# Reshaping a minibinder against a Eubacteriales transcriptional regulator

A phenylalanine stood out on one helix of the target, a transcriptional regulator from Eubacteriales, offering a broad aromatic face in a site that mixed leucines with charged residues.

Target sequence: MTIETKPKGRWERRKEQTRDTIISTALELFGKQGIESTSMEQIAEESDIAKATLYKYFPNKEAIAAAYMQEAVREKMAEMDRLITENADTRSRLLALLTMISEWNEENRDIVKLHASARFQDLLSGHIDNNRLSGFEYALTRIFKVGQDNGELRQDLSAQKLALYYKAMYLVPFGGWLLDQGSSDLESSLAESVDLFLGGARQH

Starting binder, 82 residues: SSEAIEIFMLAFELTTSDPKNADEIIDKIVDKTKDNELAPYFAAQMFQTFYDVITDDDDKEEQEKIYKNFKKLVKKLKKERQ

Predicted structure:
């Protein structure tokens, strides 16, 4: 049996290149002058495209931020095989994932805030995307599946169910970081959540 | 932080509440989130996560209850920001 992948057409490649140029241009402007000071008109001008063309790709800055976050998720997912191989157990794999995510979030606080605005507006329009697998949930599921295969974790709950439970527990340290008006000890809080969770998830 | 924990516990309580009794819990969440521009996002993320847990159990009555409470919360959070 031969598995065939359909090659991208010329117009699809050109469309992707334009989209990537818009994202990188917007991020450069966001870094230089801040998100609030950057207009869609300025992004179009610096991307060397018509304003109407920019709006065909992205209706607003929030959509650009979402696309950037999606790209960051894809890059992190490409690293999951190495993360699993380089770390010896479920605890160290989970902490490595959480460090990678928290470092990105810290470097991209303004993008995280802009993305929250977009998510909030989606919710206000009544849209709930319950068929979309999050990159974080997928990464957790992979880590927990390996832990189950190695005999570290309980077998009576699926790896996906374990991932959902840890995702819920993660909200406490994430919320502390998100709502923090000053510095917080995010690494310490994450380690606590991991240890509490694994106390319930380990194979007995 | 105690703020994040309190919001988390209120959101969890809201997840299991009858929609006709949810208004007091929603008002508490709105009050706790009004002074931090990111707190409504945190509340929404908690709800999405709790909803994902419930849909995994295939319980339509719980799904509908959570959805109603969620819509009320989001609507009030939107009003507070206007």

The binder's third helix made most of the initial contacts, reaching that phenylalanine, Phe120, along with target Leu164 and Leu171. The first and fourth helices also met the target. Every structure here was computed rather than measured, as was every gain, loss or unchanged result. Each round applied one or more swaps to the best design so far, called the reference.

## Round 1: Position 74

Binder valine 74, which rested against target Phe120 and Leu124 from the fourth helix, was changed to leucine. The swap was predicted to improve binding and was kept. Leu74 only grazed target Leu123, Leu124 and Ile128, while binder Tyr41 gained contact with Phe120 and binder Glu37 lost its salt bridge to target Lys113. The benefit may have come from neighbors settling differently.

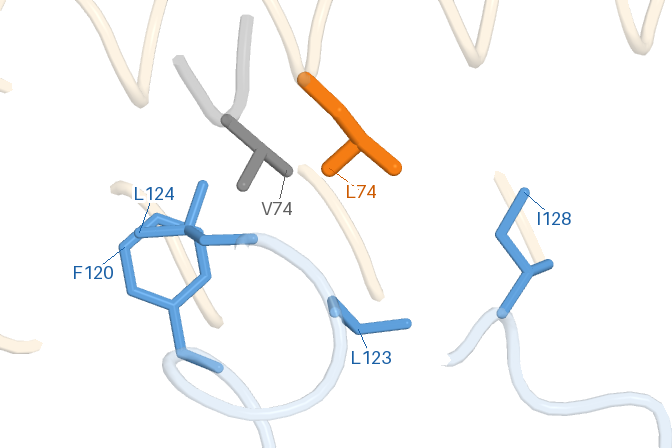
Valine 74 to leucine, with the old side chain gray, the new one orange and target Phe120, Leu123, Leu124 and Ile128 blue. Dashes in these pictures mark polar contacts in a single prediction; the text goes by what most predictions agree on, which may be fewer bonds.

## Round 2: Positions 36 and 74

This round changed binder asparagine 36 to leucine and leucine 74 to tyrosine. Asn36, in a loop, had hydrogen-bonded to the backbone of target Leu179, and Leu74 had brushed the patch around target Leu124. Together the swaps were predicted to impair binding and were dropped. Leu36 lay against Leu179 without that bond, and Tyr74 met target Phe120 and Leu124. The binder shifted, perhaps to accommodate the larger ring.

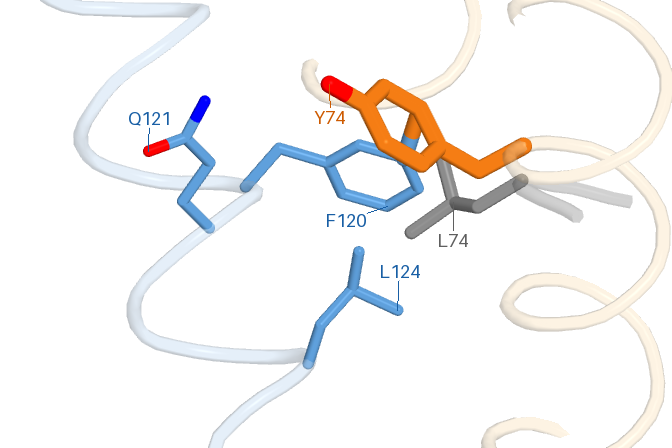
Leucine 74 to tyrosine near target Phe120, Gln121 and Leu124, with the old binder laid onto the new pose.

## Round 3: Positions 41 and 50

The third helix received tyrosine 41 to alanine and phenylalanine 50 to valine. Tyr41 had touched target Ala116, Arg119 and Phe120, whereas Phe50 scarcely reached target Ala168. The pair was predicted to be harmless, but was not adopted. Ala41 retained only Phe120, and Val50 had no lasting target contact. A new contact between binder Phe70 and target Leu123 may have compensated.

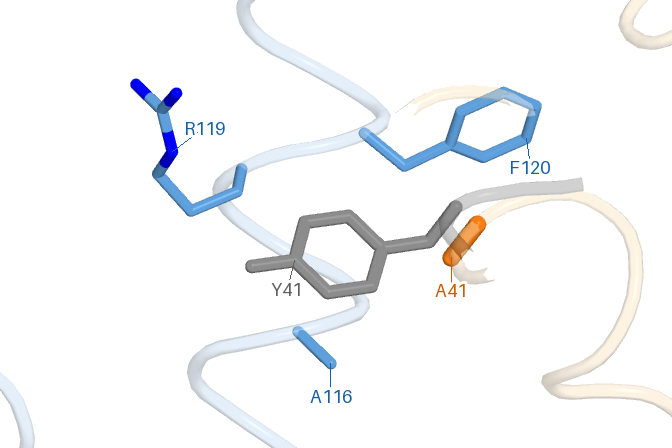
Tyrosine 41 to alanine beside target Ala116, Arg119 and Phe120.

## Round 4: Position 52

Binder aspartate 52, salt-bridged to target Arg132, was changed to lysine. Predicted binding stayed about level, so the reference stood. Lys52 paired with target Glu137 and leaned on Leu164. With both charges available nearby on the target, the reversal probably traded one partner for another.

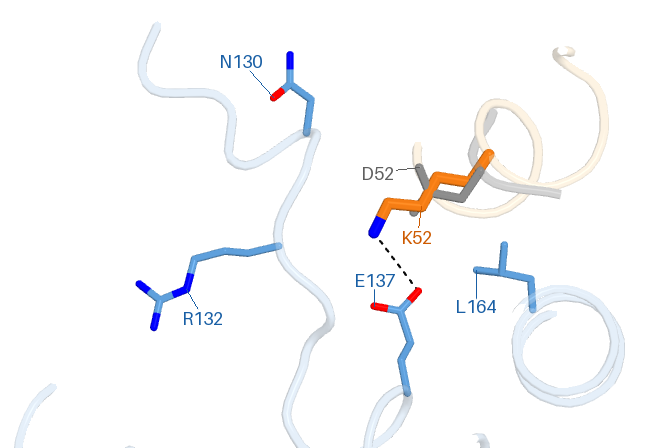
Aspartate 52 to lysine among target Asn130, Arg132, Glu137 and Leu164.

## Round 5: Position 39

Alanine 39 to leucine enlarged a third-helix residue that had only skimmed target Leu179. This was predicted to diminish binding, and alanine stayed. Leu39 pressed against Leu179, but binder Glu3 lost contact with that residue and binder Asn36 lost its hydrogen bond to it. The extra bulk may have displaced its neighbors.

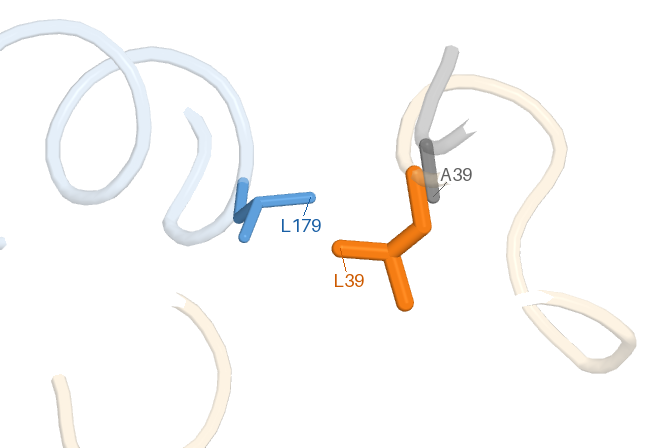
Alanine 39 to leucine next to target Leu179.

## Round 6: Position 67

In the fourth helix, binder tyrosine 67, which lay against target Ile128, was changed to leucine. The prediction was essentially unchanged, and tyrosine remained. Leu67 still met Ile128, now joined by binder Lys71 and Leu74, suggesting that this greasy contact did not require a ring at position 67.

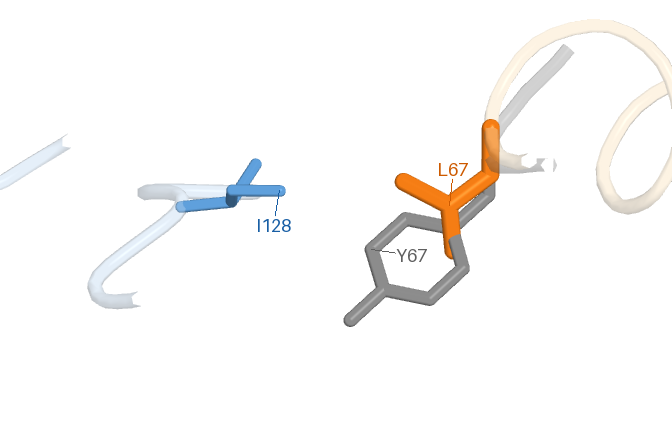
Tyrosine 67 to leucine beside target Ile128.

## Round 7: Positions 40 and 53

Proline 40 to alanine was paired with valine 53 to glutamine, both in the third helix. Pro40 had rested on target Phe120. Val53 had touched target Leu164 and Tyr165, with a backbone hydrogen bond to Lys161. The combination was predicted to boost binding and became the reference.

Ala40 stayed on Phe120, and Gln53 made only light contacts. Binder Glu37 gained hydrogen bonds to target Ser117 and Gln121, plus contact with Phe120. Removing the rigid proline may have let the start of the helix settle, although neither swap was tested alone.

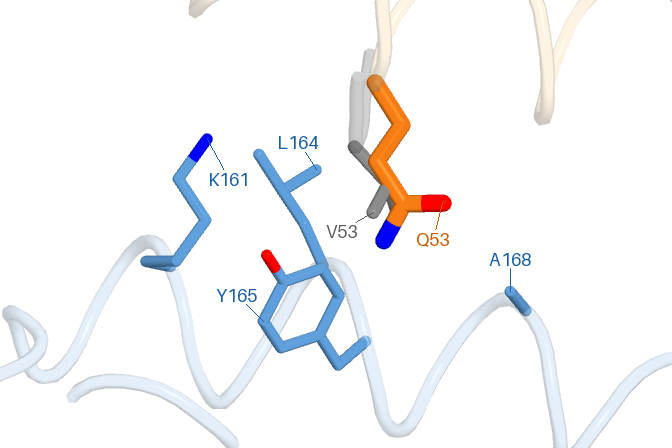
Valine 53 to glutamine near target Lys161, Leu164, Tyr165 and Ala168.

## Round 8: Position 39

Alanine 39 to leucine was repeated on the updated binder, where alanine still just reached target Leu179. It was again predicted to be harmful and was discarded. Leu39 gained the same contact as before, while binder Ala4 left target Gly175 and hydrogen bonds to target Ser117 and Arg119 disappeared. The repeat suggested that there was little spare room here.

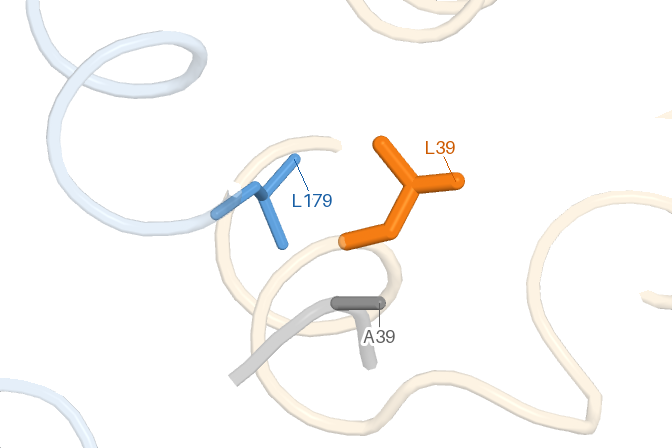
Alanine 39 to leucine alongside target Leu179.

## Round 9: Positions 40 and 70

The binder swaps were alanine 40 to valine and phenylalanine 70 to tyrosine, at residues touching target Phe120 and Ile128, respectively. They were predicted to impair binding severely, and neither was kept. Both new residues retained those partners, but binder Ala44 lost Phe120, and hydrogen bonds to target Gln121 and Arg119 vanished. Valine's branching suits helices poorly, and a tyrosine hydroxyl is costly to bury, so either could have contributed.

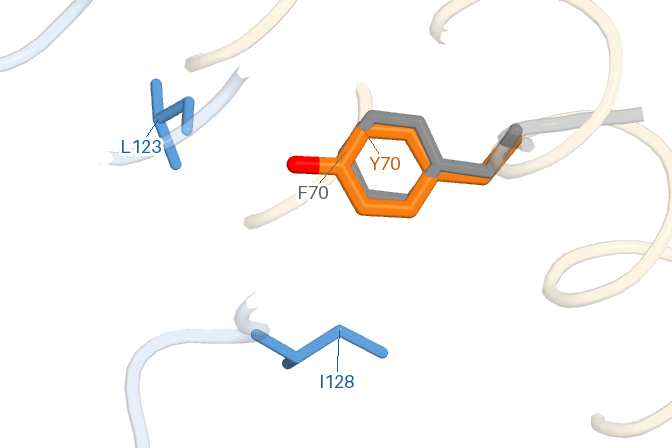
Phenylalanine 70 to tyrosine near target Leu123 and Ile128.

## Round 10: Position 41

Binder tyrosine 41, spanning target Ala116, Arg119 and Phe120, was changed to leucine. The swap was predicted to diminish binding and was set aside. Leu41 kept Ala116 and Phe120 but lost Arg119, and binder Glu37 and Gln48 lost hydrogen bonds to target Gln121 and Arg119. Since alanine had been tolerated in round 3, in a different background, leucine's shape seemed a likelier cause than lost size.

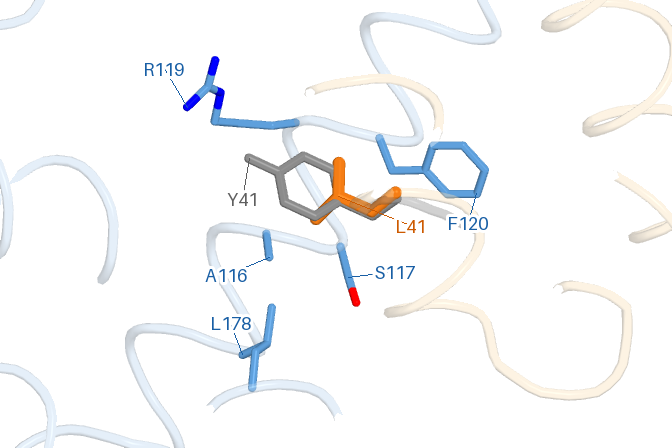
Tyrosine 41 to leucine among target Ala116, Ser117, Arg119, Phe120 and Leu178.

## Round 11: Positions 4 and 45

Alanine 4 to valine in the first helix accompanied glutamine 45 to glutamate in the third. Ala4 had sat against target Gly175, and Gln45 had lightly touched target Arg119. The pair was predicted to be helpful, and both swaps were carried forward.

Val4 covered target Val172 as well as Gly175, and Glu45 formed a salt bridge with Arg119. Glycine leaves room for a neighbor's side chain, and glutamate complements arginine's positive charge, so better filling and charge pairing were both plausible explanations.

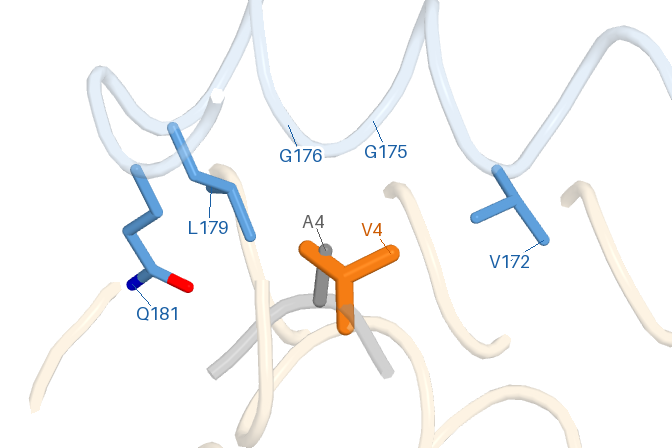
Alanine 4 to valine near target Val172, Gly175, Gly176, Leu179 and Gln181.

## Round 12: Position 56

At the end of the third helix, aspartate 56 was changed to leucine. It had made only glancing contact with target Asn131, Gln160 and Leu164. This swap was predicted to improve binding and entered the reference.

Leu56 nestled against target Gln160, Lys161 and Leu164. A nonpolar side chain probably suited both Leu164 and the carbon stems of its polar neighbors. Elsewhere, binder Ser1 gained a hydrogen bond to target Gln181, and binder Glu45 a salt bridge to target Arg132.

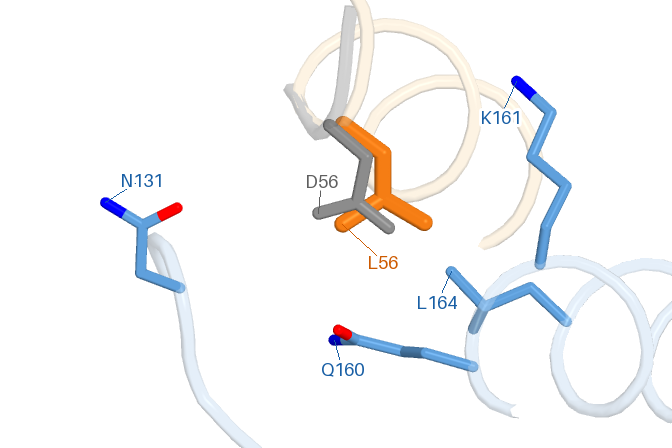
Aspartate 56 to leucine beside target Asn131, Gln160, Lys161 and Leu164.

## Round 13: Position 41

Tyrosine 41 to phenylalanine removed the hydroxyl from a binder ring touching target Ala116, Arg119, Phe120 and Leu178. It was predicted to be harmless, though the reference kept tyrosine. Phe41 preserved all those contacts, suggesting that the hydroxyl added little.

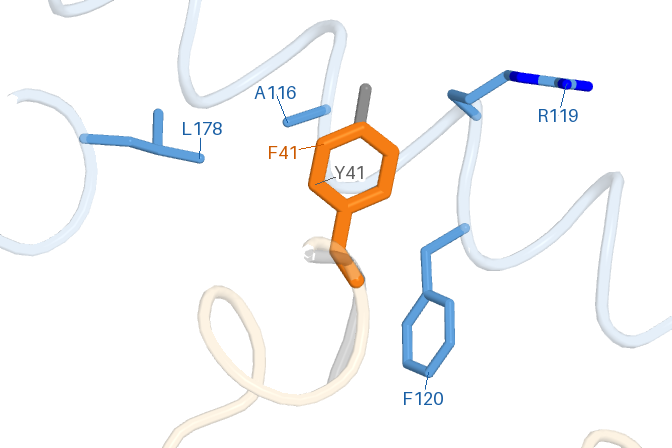
Tyrosine 41 to phenylalanine among target Ala116, Arg119, Phe120 and Leu178.

## Round 14: Positions 53 and 70

This round combined glutamine 53 to isoleucine with phenylalanine 70 to leucine. By now binder Gln53 lay against target Leu164 and Tyr165, hydrogen-bonded to the Leu164 backbone and made a backbone hydrogen bond to Lys161. Binder Phe70 touched target Ile128. The swaps were predicted to diminish binding sharply and were rejected. Ile53 and Leu70 kept the nonpolar contacts, but the hydrogen bonds at position 53 were gone, a possible cause that the pair alone could not establish.

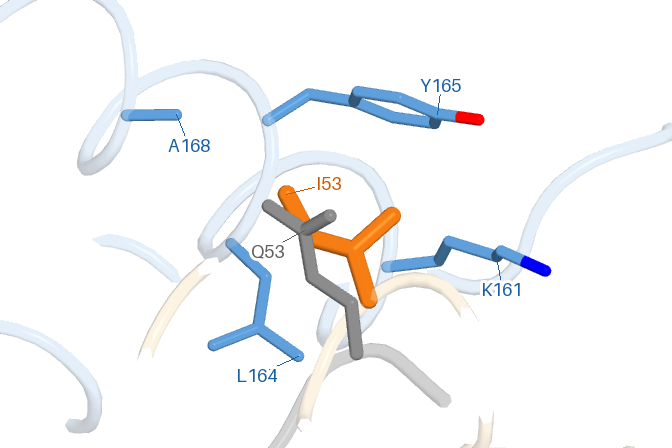
Glutamine 53 to isoleucine near target Lys161, Leu164, Tyr165 and Ala168.

## Round 15: Position 53

Glutamine 53 to isoleucine was then made alone, starting from the same contacts with target Lys161, Leu164 and Tyr165. It too was predicted to be very harmful, so glutamine stayed. Ile53 again touched Leu164 and Tyr165 without the hydrogen bonds, and binder Tyr51 lost target Ile128. This swap thus sufficed for a large predicted loss, probably because nonpolar contact could not replace the polar anchoring.

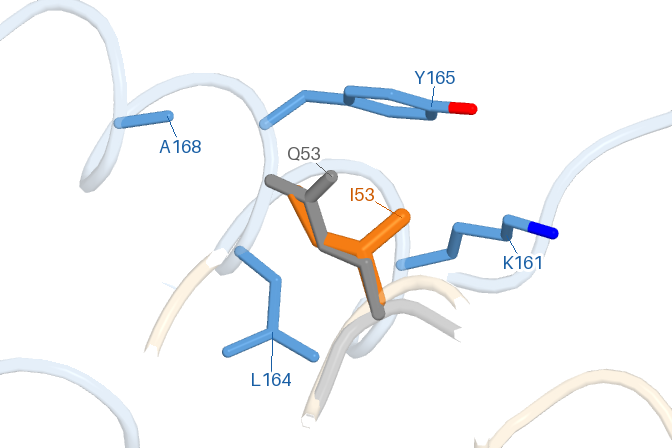
Glutamine 53 to isoleucine with target Lys161, Leu164, Tyr165 and Ala168.

## Round 16: Position 48

Midway along the third helix, glutamine 48 was changed to proline. It had loosely bordered target Arg119, Leu123, Ile128, Asp129 and Arg132. The swap was predicted to impair binding and was not retained. Pro48 met Leu123, but distant binder Ser1 and Glu3 lost their hydrogen bonds to target Gln181. Proline cannot donate a helical backbone hydrogen bond, so a distortion may have spread across the interface.

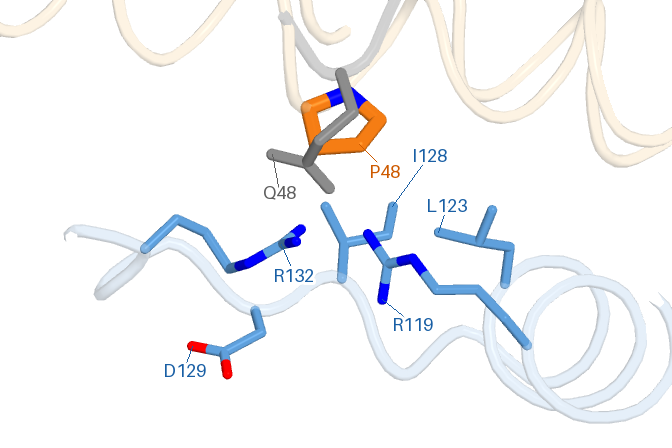
Glutamine 48 to proline among target Arg119, Leu123, Ile128, Asp129 and Arg132.

## Round 17: Position 81

Binder arginine 81, lying against target Phe120 near the end of the fourth helix, was changed to histidine. Predicted binding hardly moved, and the reference stood. His81 also met Phe120, and binder Gln82 gained contacts with target Gln121 and Leu124. Either flat side-chain group apparently served to cover the ring.

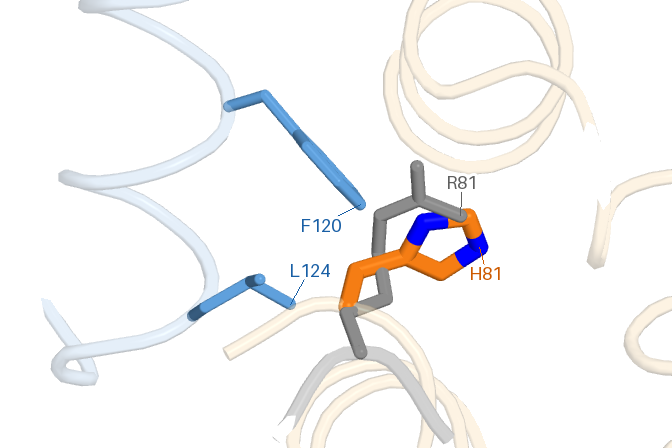
Arginine 81 to histidine beside target Phe120 and Leu124.

## The resulting design

The best design came from round 12 and was predicted to bind far better than the start, with a confidently modelled interface. It carried alanine 4 to valine, proline 40 to alanine, glutamine 45 to glutamate, valine 53 to glutamine, aspartate 56 to leucine and valine 74 to leucine.

Final sequence: SSEVIEIFMLAFELTTSDPKNADEIIDKIVDKTKDNELAAYFAAEMFQTFYDQITLDDDKEEQEKIYKNFKKLLKKLKKERQ

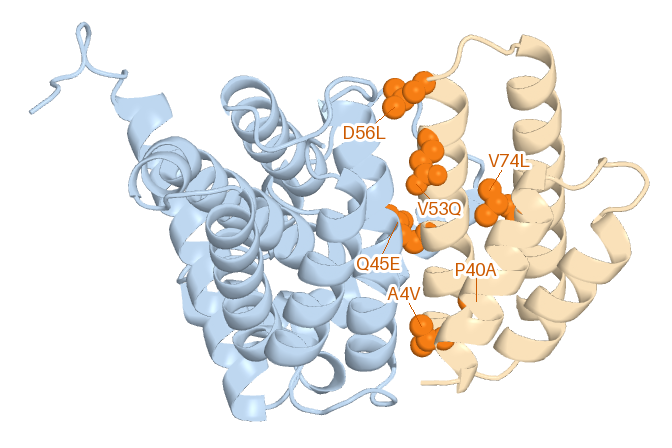
The whole final complex, with the target pale blue, the binder pale orange and side chains that differ from the start as orange spheres.

## What this target wants from a binder

The predictions favored an unbroken third helix with nonpolar contacts along its length. Binder Ala40, Tyr41 and Ala44 surrounded target Phe120, with phenylalanine serving equally at 41, while binder Phe42, Met46 and Thr49, never varied, covered target Leu171. The clearest single gains came from leucine at 56, beside target Leu164, and leucine at 74, beside target Leu123 and Ile128.

They also favored well-placed polar groups, above all binder Gln53, which reached the target backbone at Leu164. Binder Glu45 complemented target Arg119, Arg132 and Lys167, and binder Val4 fitted over target Gly175, although these swaps were only assessed together. Position 52 accepted either charge, and positions 67 and 81 tolerated the replacements tried.

The predictions argued against leucine at binder positions 39 or 41, proline at 48 and especially isoleucine at 53, as well as the pairings of Leu36 with Tyr74 and Val40 with Tyr70. Added nonpolar contact was generally favored only where the surrounding hydrogen bonds were kept or replaced.